# Side-chain replacements in a minibinder against a RidA family protein

The target is a RidA family protein from an unclassified Streptomyces.

Target sequence: MSGGPVFTSGQGPLDPATNEMPADFAAQATRVLSNLVAVFEAAGSSKDRIVKCTCYLSDRKNFPEFNRVYREFFADCSPLPARTTVVAQLVREGVLVEIDAVAEV

Starting binder: GKELNVTFVIDEKDLDKTIDKFEELIKKVNEKGEIDVETPYEQLKKQPPKTIIAVILTILANIPGATVTIN

Computed backbone of the complex, before any changes:
């Protein structure tokens, strides 16, 4: 029985416990995805129930590396979530990637 | 310009047809090269109706010049 779609706000690469973020793009992308899953788990969903990610990159040069990290992160999910990727200036200095998403509960 | 200037219609009574028309729109969006959209259309059709609509709406929210009507 489906509980319906749940939406997150944009998740950034900060460690929720320490407020630190890595400088490296791949590490930021991994942290954002892990933060996203944690928020969905708190809402009663799970990684394999994520159906859409909207991804914001600060620099288009990071798109190939983002694809590798994203595909590796969701490698145990079939299918991968639907995805939109855009290039956008992000509000917090040093943030290279932000993701908001939709999951089924 | 960079805008598509399209009104997309979600027909709640025939979401499979809606998804087929959505795929056509997204092909044009990806051809313009300003945003990248990847959608697993066969798997999307298997989702509950509210979730199909949510995915479509969140994709359209980032397409400049697109508006949506739900029938």
């Amino acid at each position: 029985m489906s509980g319906g779609p749940v939406f997150t706000s944009g998740q950034g690469p900060l460690d929720p416990a320490t407020n630190e973020m890595p400088a490296d793009f791949a590490a930021q992308a991994t942290r954002v995805l892990s933060n996203l899953v944690a928020v969905f788990e708190a809402a009663g969903s799970s990684k394999d129930r994520i159906v859409k990610c909207t991804c914001y990159l600060s620099d288009r040069k990071n798109f190939p590396e983002f694809n590798r990290v994203y595909r590796e992160f969701f490698a145990d999910c079939s299918p991968l979530p639907a995805r939109t990727t855009v290039v956008a200036q992000l509000v917090r200095e040093g943030v290279l990637v932000e993701i908001d998403a939709v999951a089924e509960v | 310009g960079k805008e598509l200037n399209v009104t997309f219609v979600i027909d709640e009574k025939d979401l499979d047809k809606t998804i087929d028309k959505f795929e056509e729109l997204i092909k044009k969006v990806n051809e313009k090269g300003e945003i990248d959209v990847e959608t697993p259309y066969e798997q999307l059709k298997k989702q509950p109706p509210k979730t199909i609509i949510a995915v479509i709406l969140t994709i359209l929210a980032n397409i400049p010049g697109a508006t949506v009507t739900i029938n």

All structures and changes in binding described here are computed, not measured in the lab.

## 1. E38V

What does E38V do in the binder's second strand?

Predicted affinity is about the same, so the starting binder remains the working design. Valine gives up the salt bridge to target R83 but keeps the backbone hydrogen bond to it, suggesting that the charge is dispensable.

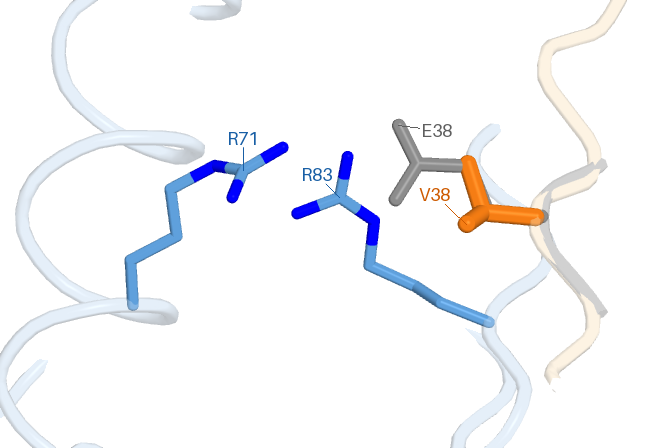
E38V near target R71 and R83, with the old side chain gray, the new one orange and target residues blue. Throughout, dashed lines are the polar contacts of just the one model drawn; a bond that most other predictions lack is treated as absent in the text.

## 2. T51M/T58Q

How does T51M/T58Q fare in the binder's third helix?

Predicted affinity is lower. M51 still touches target V51 and adds packing against P5 and E104, but loses threonine's hydrogen bond to E104. Q58 reaches target V102 as well as F7. The missing bond may matter, though either replacement could be responsible.

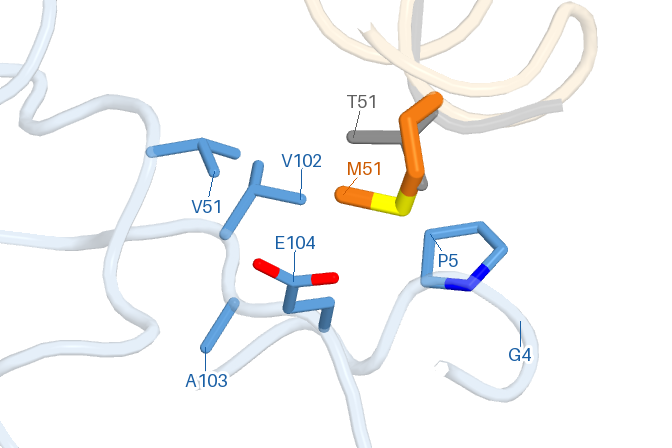
T51M among target G4, P5, V51 and E104.

## 3. P40A

What follows from P40A in the loop after the second strand?

Predicted affinity hardly moves. Proline rests against target P79 and A82, whereas alanine only grazes P79. Binder T39 now meets A82, which may compensate. The working design keeps proline.

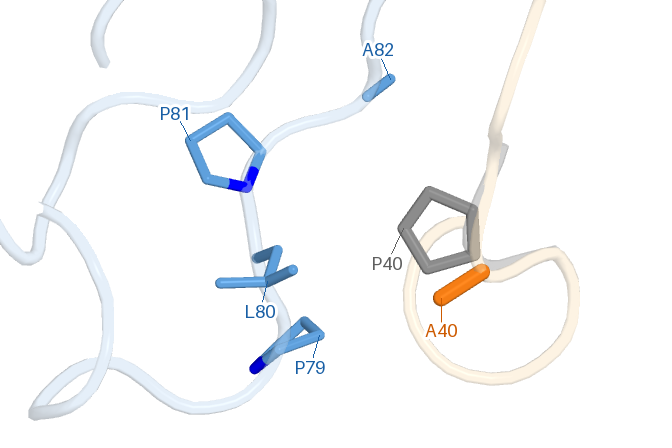
P40A beside target P79, L80, P81 and A82.

## 4. V37Y

What happens with V37Y in the second strand?

Predicted affinity is much lower. Valine only brushes target R83 and T84, yet with tyrosine the binder cannot be placed reliably. A small, beta-branched side chain may help this strand lie alongside the target's.

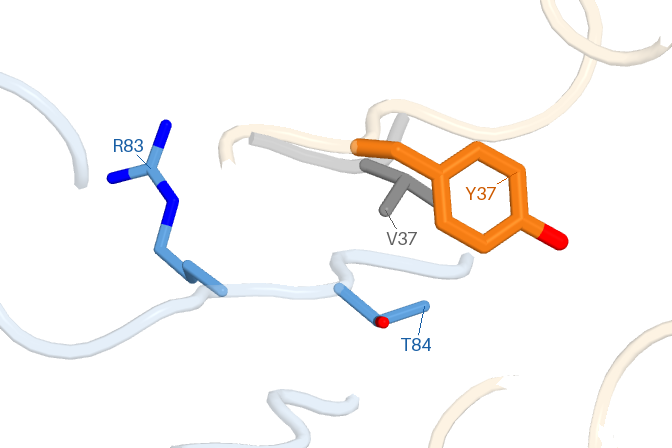
V37Y with target R83 and T84.

## 5. P40F

How does the loop respond to P40F?

This candidate has far lower predicted affinity. Proline's fit against target P79 and A82 gives way to an uncertain binding arrangement. Since alanine is tolerated, phenylalanine's bulk is a likelier cause than the loss of proline's rigidity.

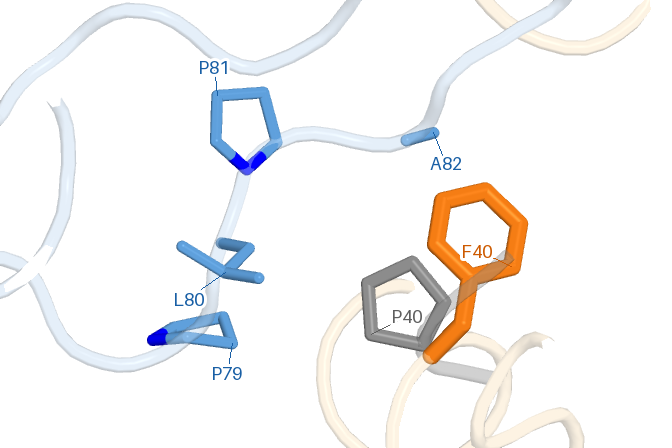
P40F laid onto the earlier design's pose, beside target P79 through A82.

## 6. V37L

What does V37L, which adds one carbon, do to the strand?

Predicted affinity is again much lower, with no dependable position for the binder. Leucine and tyrosine are both larger than valine and lack its strand-favoring beta branch, so shape probably matters more than the faint contacts with target R83 and T84 suggest.

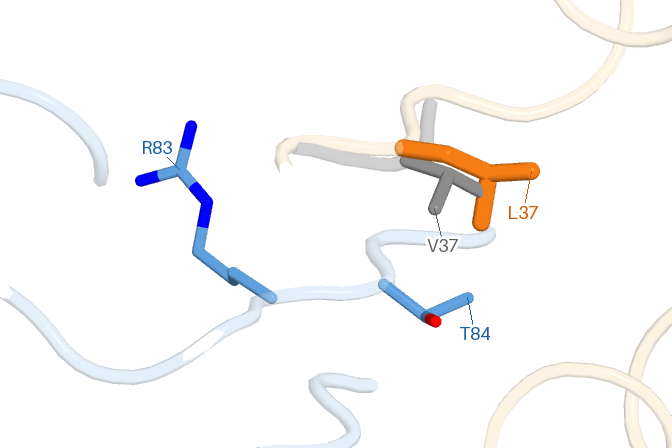
V37L next to target R83 and T84.

## 7. T58V

What comes of swapping a hydroxyl for a methyl with T58V?

The result is lower predicted affinity. Valine stays against target F7 and adds K52. Binder P40 and Q47 gain contacts with target P81 and V51, respectively, while binder K50 leaves target P5. These mixed shifts offer no clear explanation.

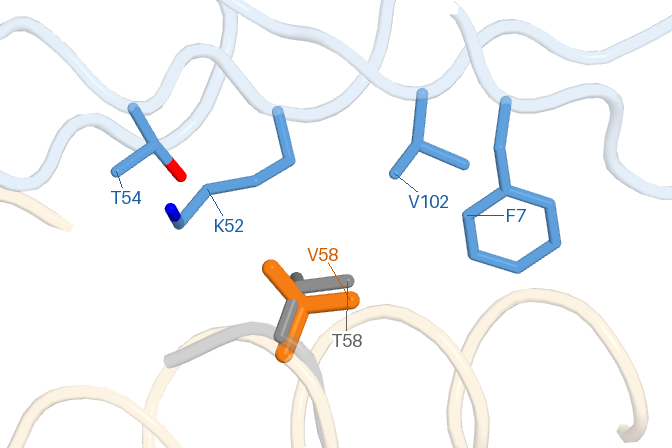
T58V among target F7, K52, T54 and V102.

## 8. A54L/I59F

How does the third helix take A54L/I59F?

Predicted affinity ends up far lower. In the working design, A54 lies against target P5 and F7, and I59 against target K52. With both enlarged, no trustworthy complex emerges. Crowding is plausible, but cannot be assigned to either position.

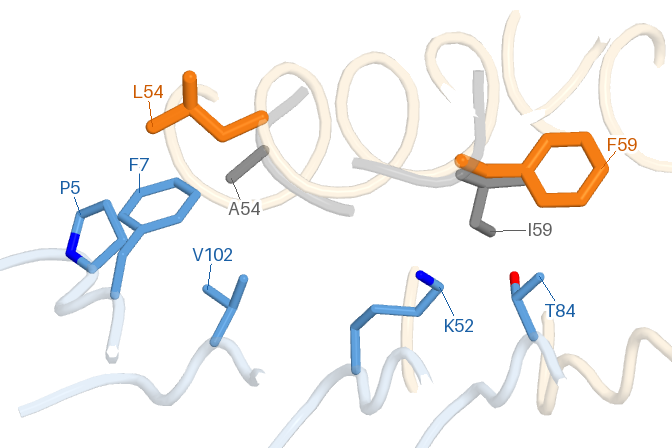
A54L/I59F with target P5, F7, K52, T84 and V102.

## 9. N62Q

What is the effect of N62Q, farther along that helix?

It lowers predicted affinity. Asparagine skims target T54, Y56 and T84, while the longer glutamine presses against T54 and T84. Binder I59 also reaches T84, but binder K50 loses target P5. Gains at one end of the helix may come at the other's expense.

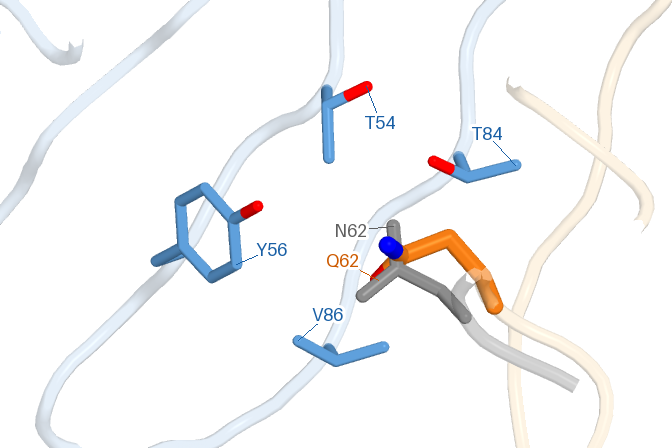
N62Q facing target T54, Y56, T84 and V86.

## 10. A54F

What does an aromatic ring do in A54F?

Predicted affinity is lower than with alanine. The ring meets the same target residues, P5 and F7, while binder P40 picks up target P81. The added bulk finds no new partner and may keep the helix from sitting closely.

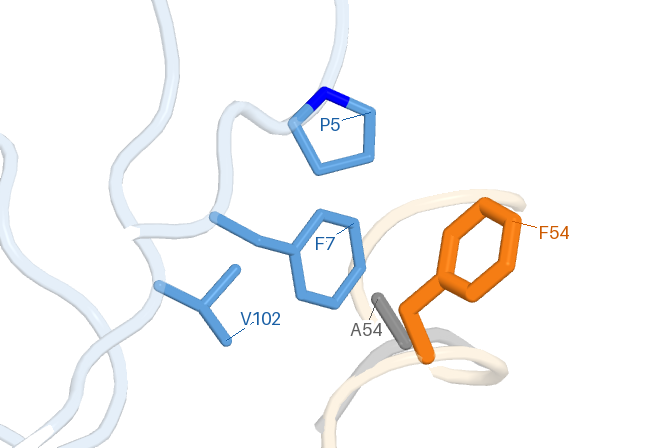
A54F near target P5, F7 and V102.

## 11. D36E

Does the extra length of D36E matter in the second strand?

Yes, predicted affinity is lower. Glutamate preserves the packing against target F63 and the backbone hydrogen bond to T85, but loses the salt bridge to R83. Binder T39 gains target A82. Aspartate's shorter reach probably positions the charge better.

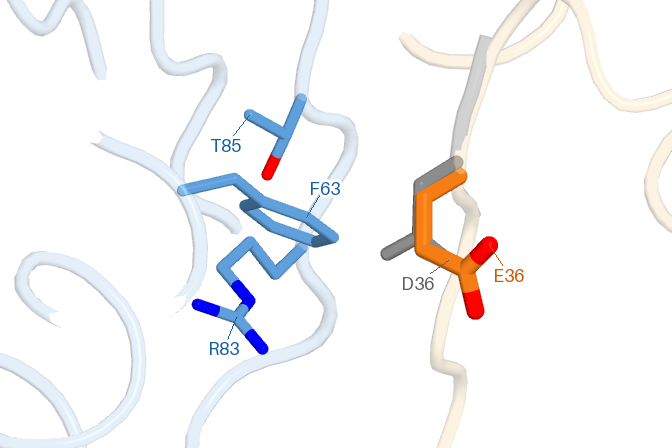
D36E with target F63, R83 and T85.

## 12. T39I

What happens with T39I, just past the second strand?

Predicted affinity is much higher, and this candidate becomes the working design. Threonine scarcely reaches target A82, whereas isoleucine settles against it. The larger, nonpolar side chain probably covers alanine's methyl group better while retaining a beta branch.

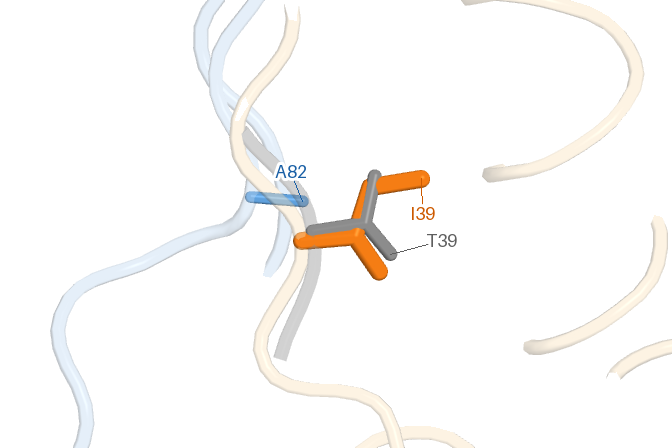
T39I beside target A82.

## 13. I59T

How does I59T fare in the third helix?

It gives higher predicted affinity and is carried forward alongside T39I. Isoleucine simply leans on target K52, while threonine forms a hydrogen bond with it. A hydroxyl plausibly suits lysine's charged tip better than a hydrocarbon does.

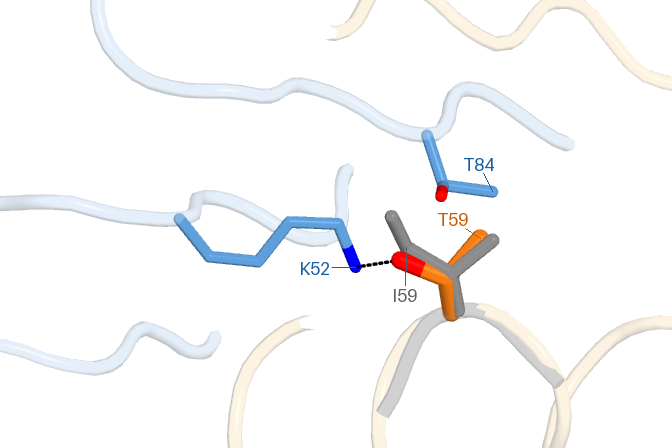
I59T near target K52 and T84.

## 14. N62V

What does a nonpolar side chain bring in N62V?

Predicted affinity is essentially unchanged, and asparagine stays. Valine turns glancing contacts with target T54 and Y56 into closer packing, and binder V37 closes on target T84. This additional packing apparently offers little net benefit.

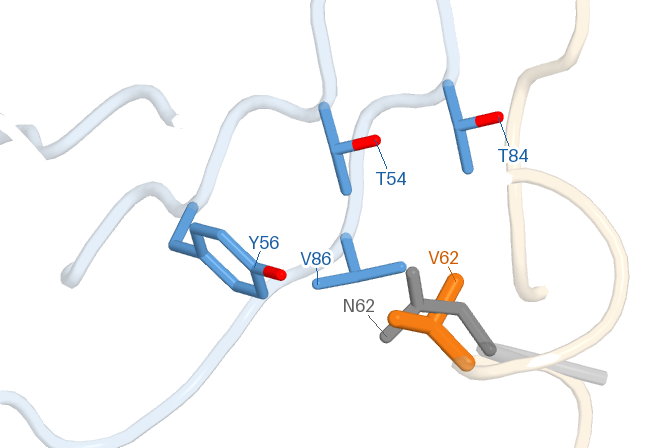
N62V facing target T54, Y56, T84 and V86.

## 15. Q43M

What changes with Q43M in the binder's second helix?

Predicted affinity stays about level, so the replacement is set aside. Methionine keeps glutamine's contact with target P79 and extends to V51, while binder P40 adds target P81. The contacts do not explain why this earns so little.

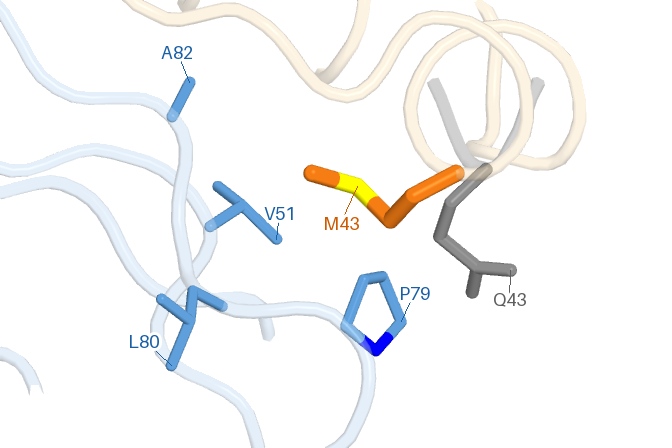
Q43M among target V51, P79, L80 and A82.

## 16. I39W

What follows when I39W enlarges the loop's side chain?

Predicted affinity is far lower. Tryptophan loses isoleucine's hold on target A82 and finds no stable partner. Binder P40 also leaves target P79, although binder E38 gains packing against target R83. The indole ring seems too large for this spot.

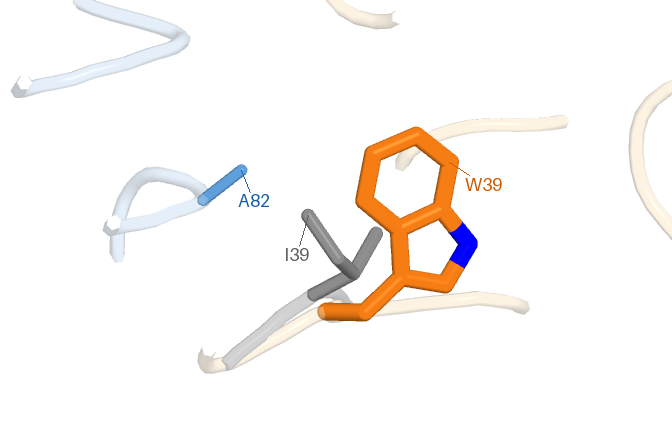
I39W with target A82.

## 17. Q47Y/K50D

How does Q47Y/K50D fare, spanning a loop and the third helix?

Predicted affinity is higher, and both replacements join the working design. Y47 lies against target V51, which glutamine only grazed, and D50 touches target P5 as lysine did. Binder P48 and V55 lose contact with target E104 and K52, respectively. The aromatic packing, the charge reversal or both may help.

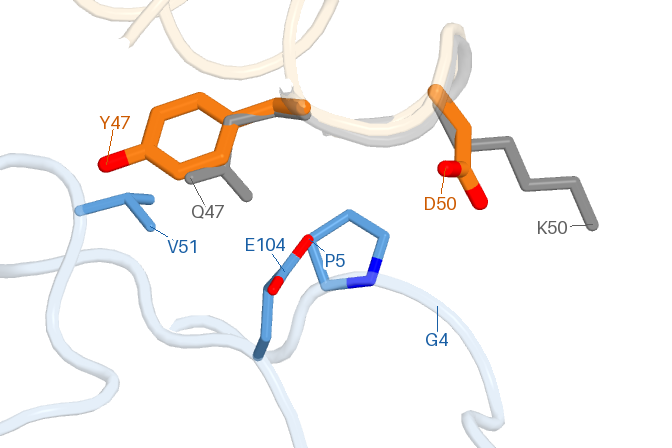
Q47Y/K50D near target G4, P5, V51 and E104.

## 18. I35W/D50R

What does I35W/D50R do, just before the second strand and in the third helix?

The pair lowers predicted affinity. W35 and R50 keep their predecessors' target partners, V86 and P5. Binder V37 and T58 gain packing against target T84 and V102, and binder N62 hydrogen-bonds to target Y56. These gains leave the decline unexplained, and neither replacement is tested alone.

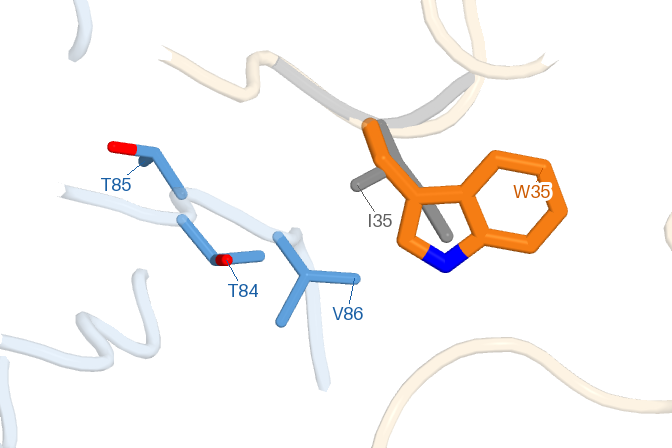
I35W beside target T84, T85 and V86.

## 19. E38Q

What comes of neutralizing a strand residue with E38Q?

There is little change in predicted affinity, and glutamate is retained. Like valine, glutamine keeps the backbone hydrogen bond to target R83 without the salt bridge, again suggesting that this charge matters little. Binder V55 also regains target K52.

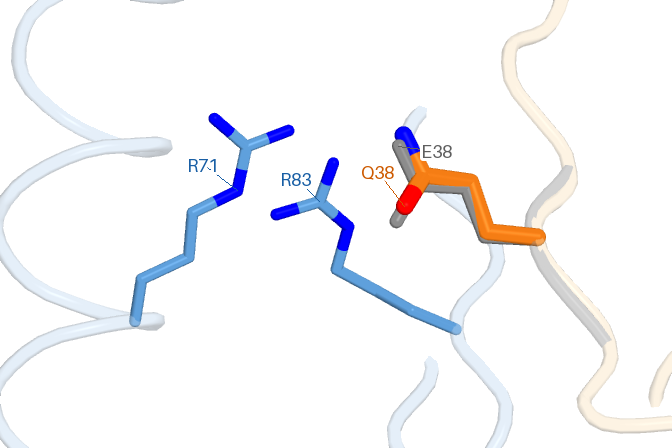
E38Q near target R71 and R83.

## What does this target want from a binder?

The best design carries T39I/Q47Y/K50D/I59T, with a confidently modelled interface and much higher predicted affinity than the start.

Final binder: GKELNVTFVIDEKDLDKTIDKFEELIKKVNEKGEIDVEIPYEQLKKYPPDTIIAVILTTLANIPGATVTIN

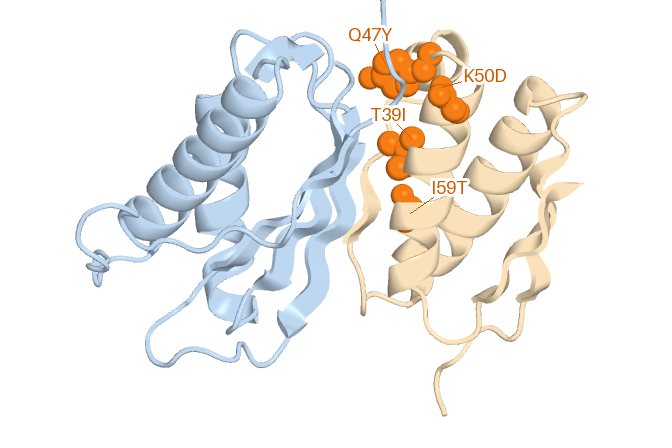
The final complex, with the target pale blue, the binder pale orange and side chains that differ from the start as orange spheres.

The predictions favor a binder strand whose D36 and E38 backbones pair with target T85 and R83, while binder I35 covers target V86. They prefer aspartate at binder position 36, where it forms a salt bridge to R83, and valine at 37, while 38 tolerates neutral residues. In the following loop they favor isoleucine at 39 and a compact residue at 40, near target P79 and A82.

On the binder's third helix, the preference is for small side chains: T51 hydrogen-bonding to target E104, A54 against target P5 and F7, V55 against target V51, and T58 against F7. Threonine is favored at 59, and Y47 and D50 as a pair. The contacts that I39 and T59 make when introduced are not prominent in the final model, so the reasons for their benefit remain tentative.

Above all, the predictions argue against extra bulk at binder positions 37, 40 and 54, and against tryptophan at 39. Added contacts alone, as at 43 and 62, do not ensure higher predicted affinity.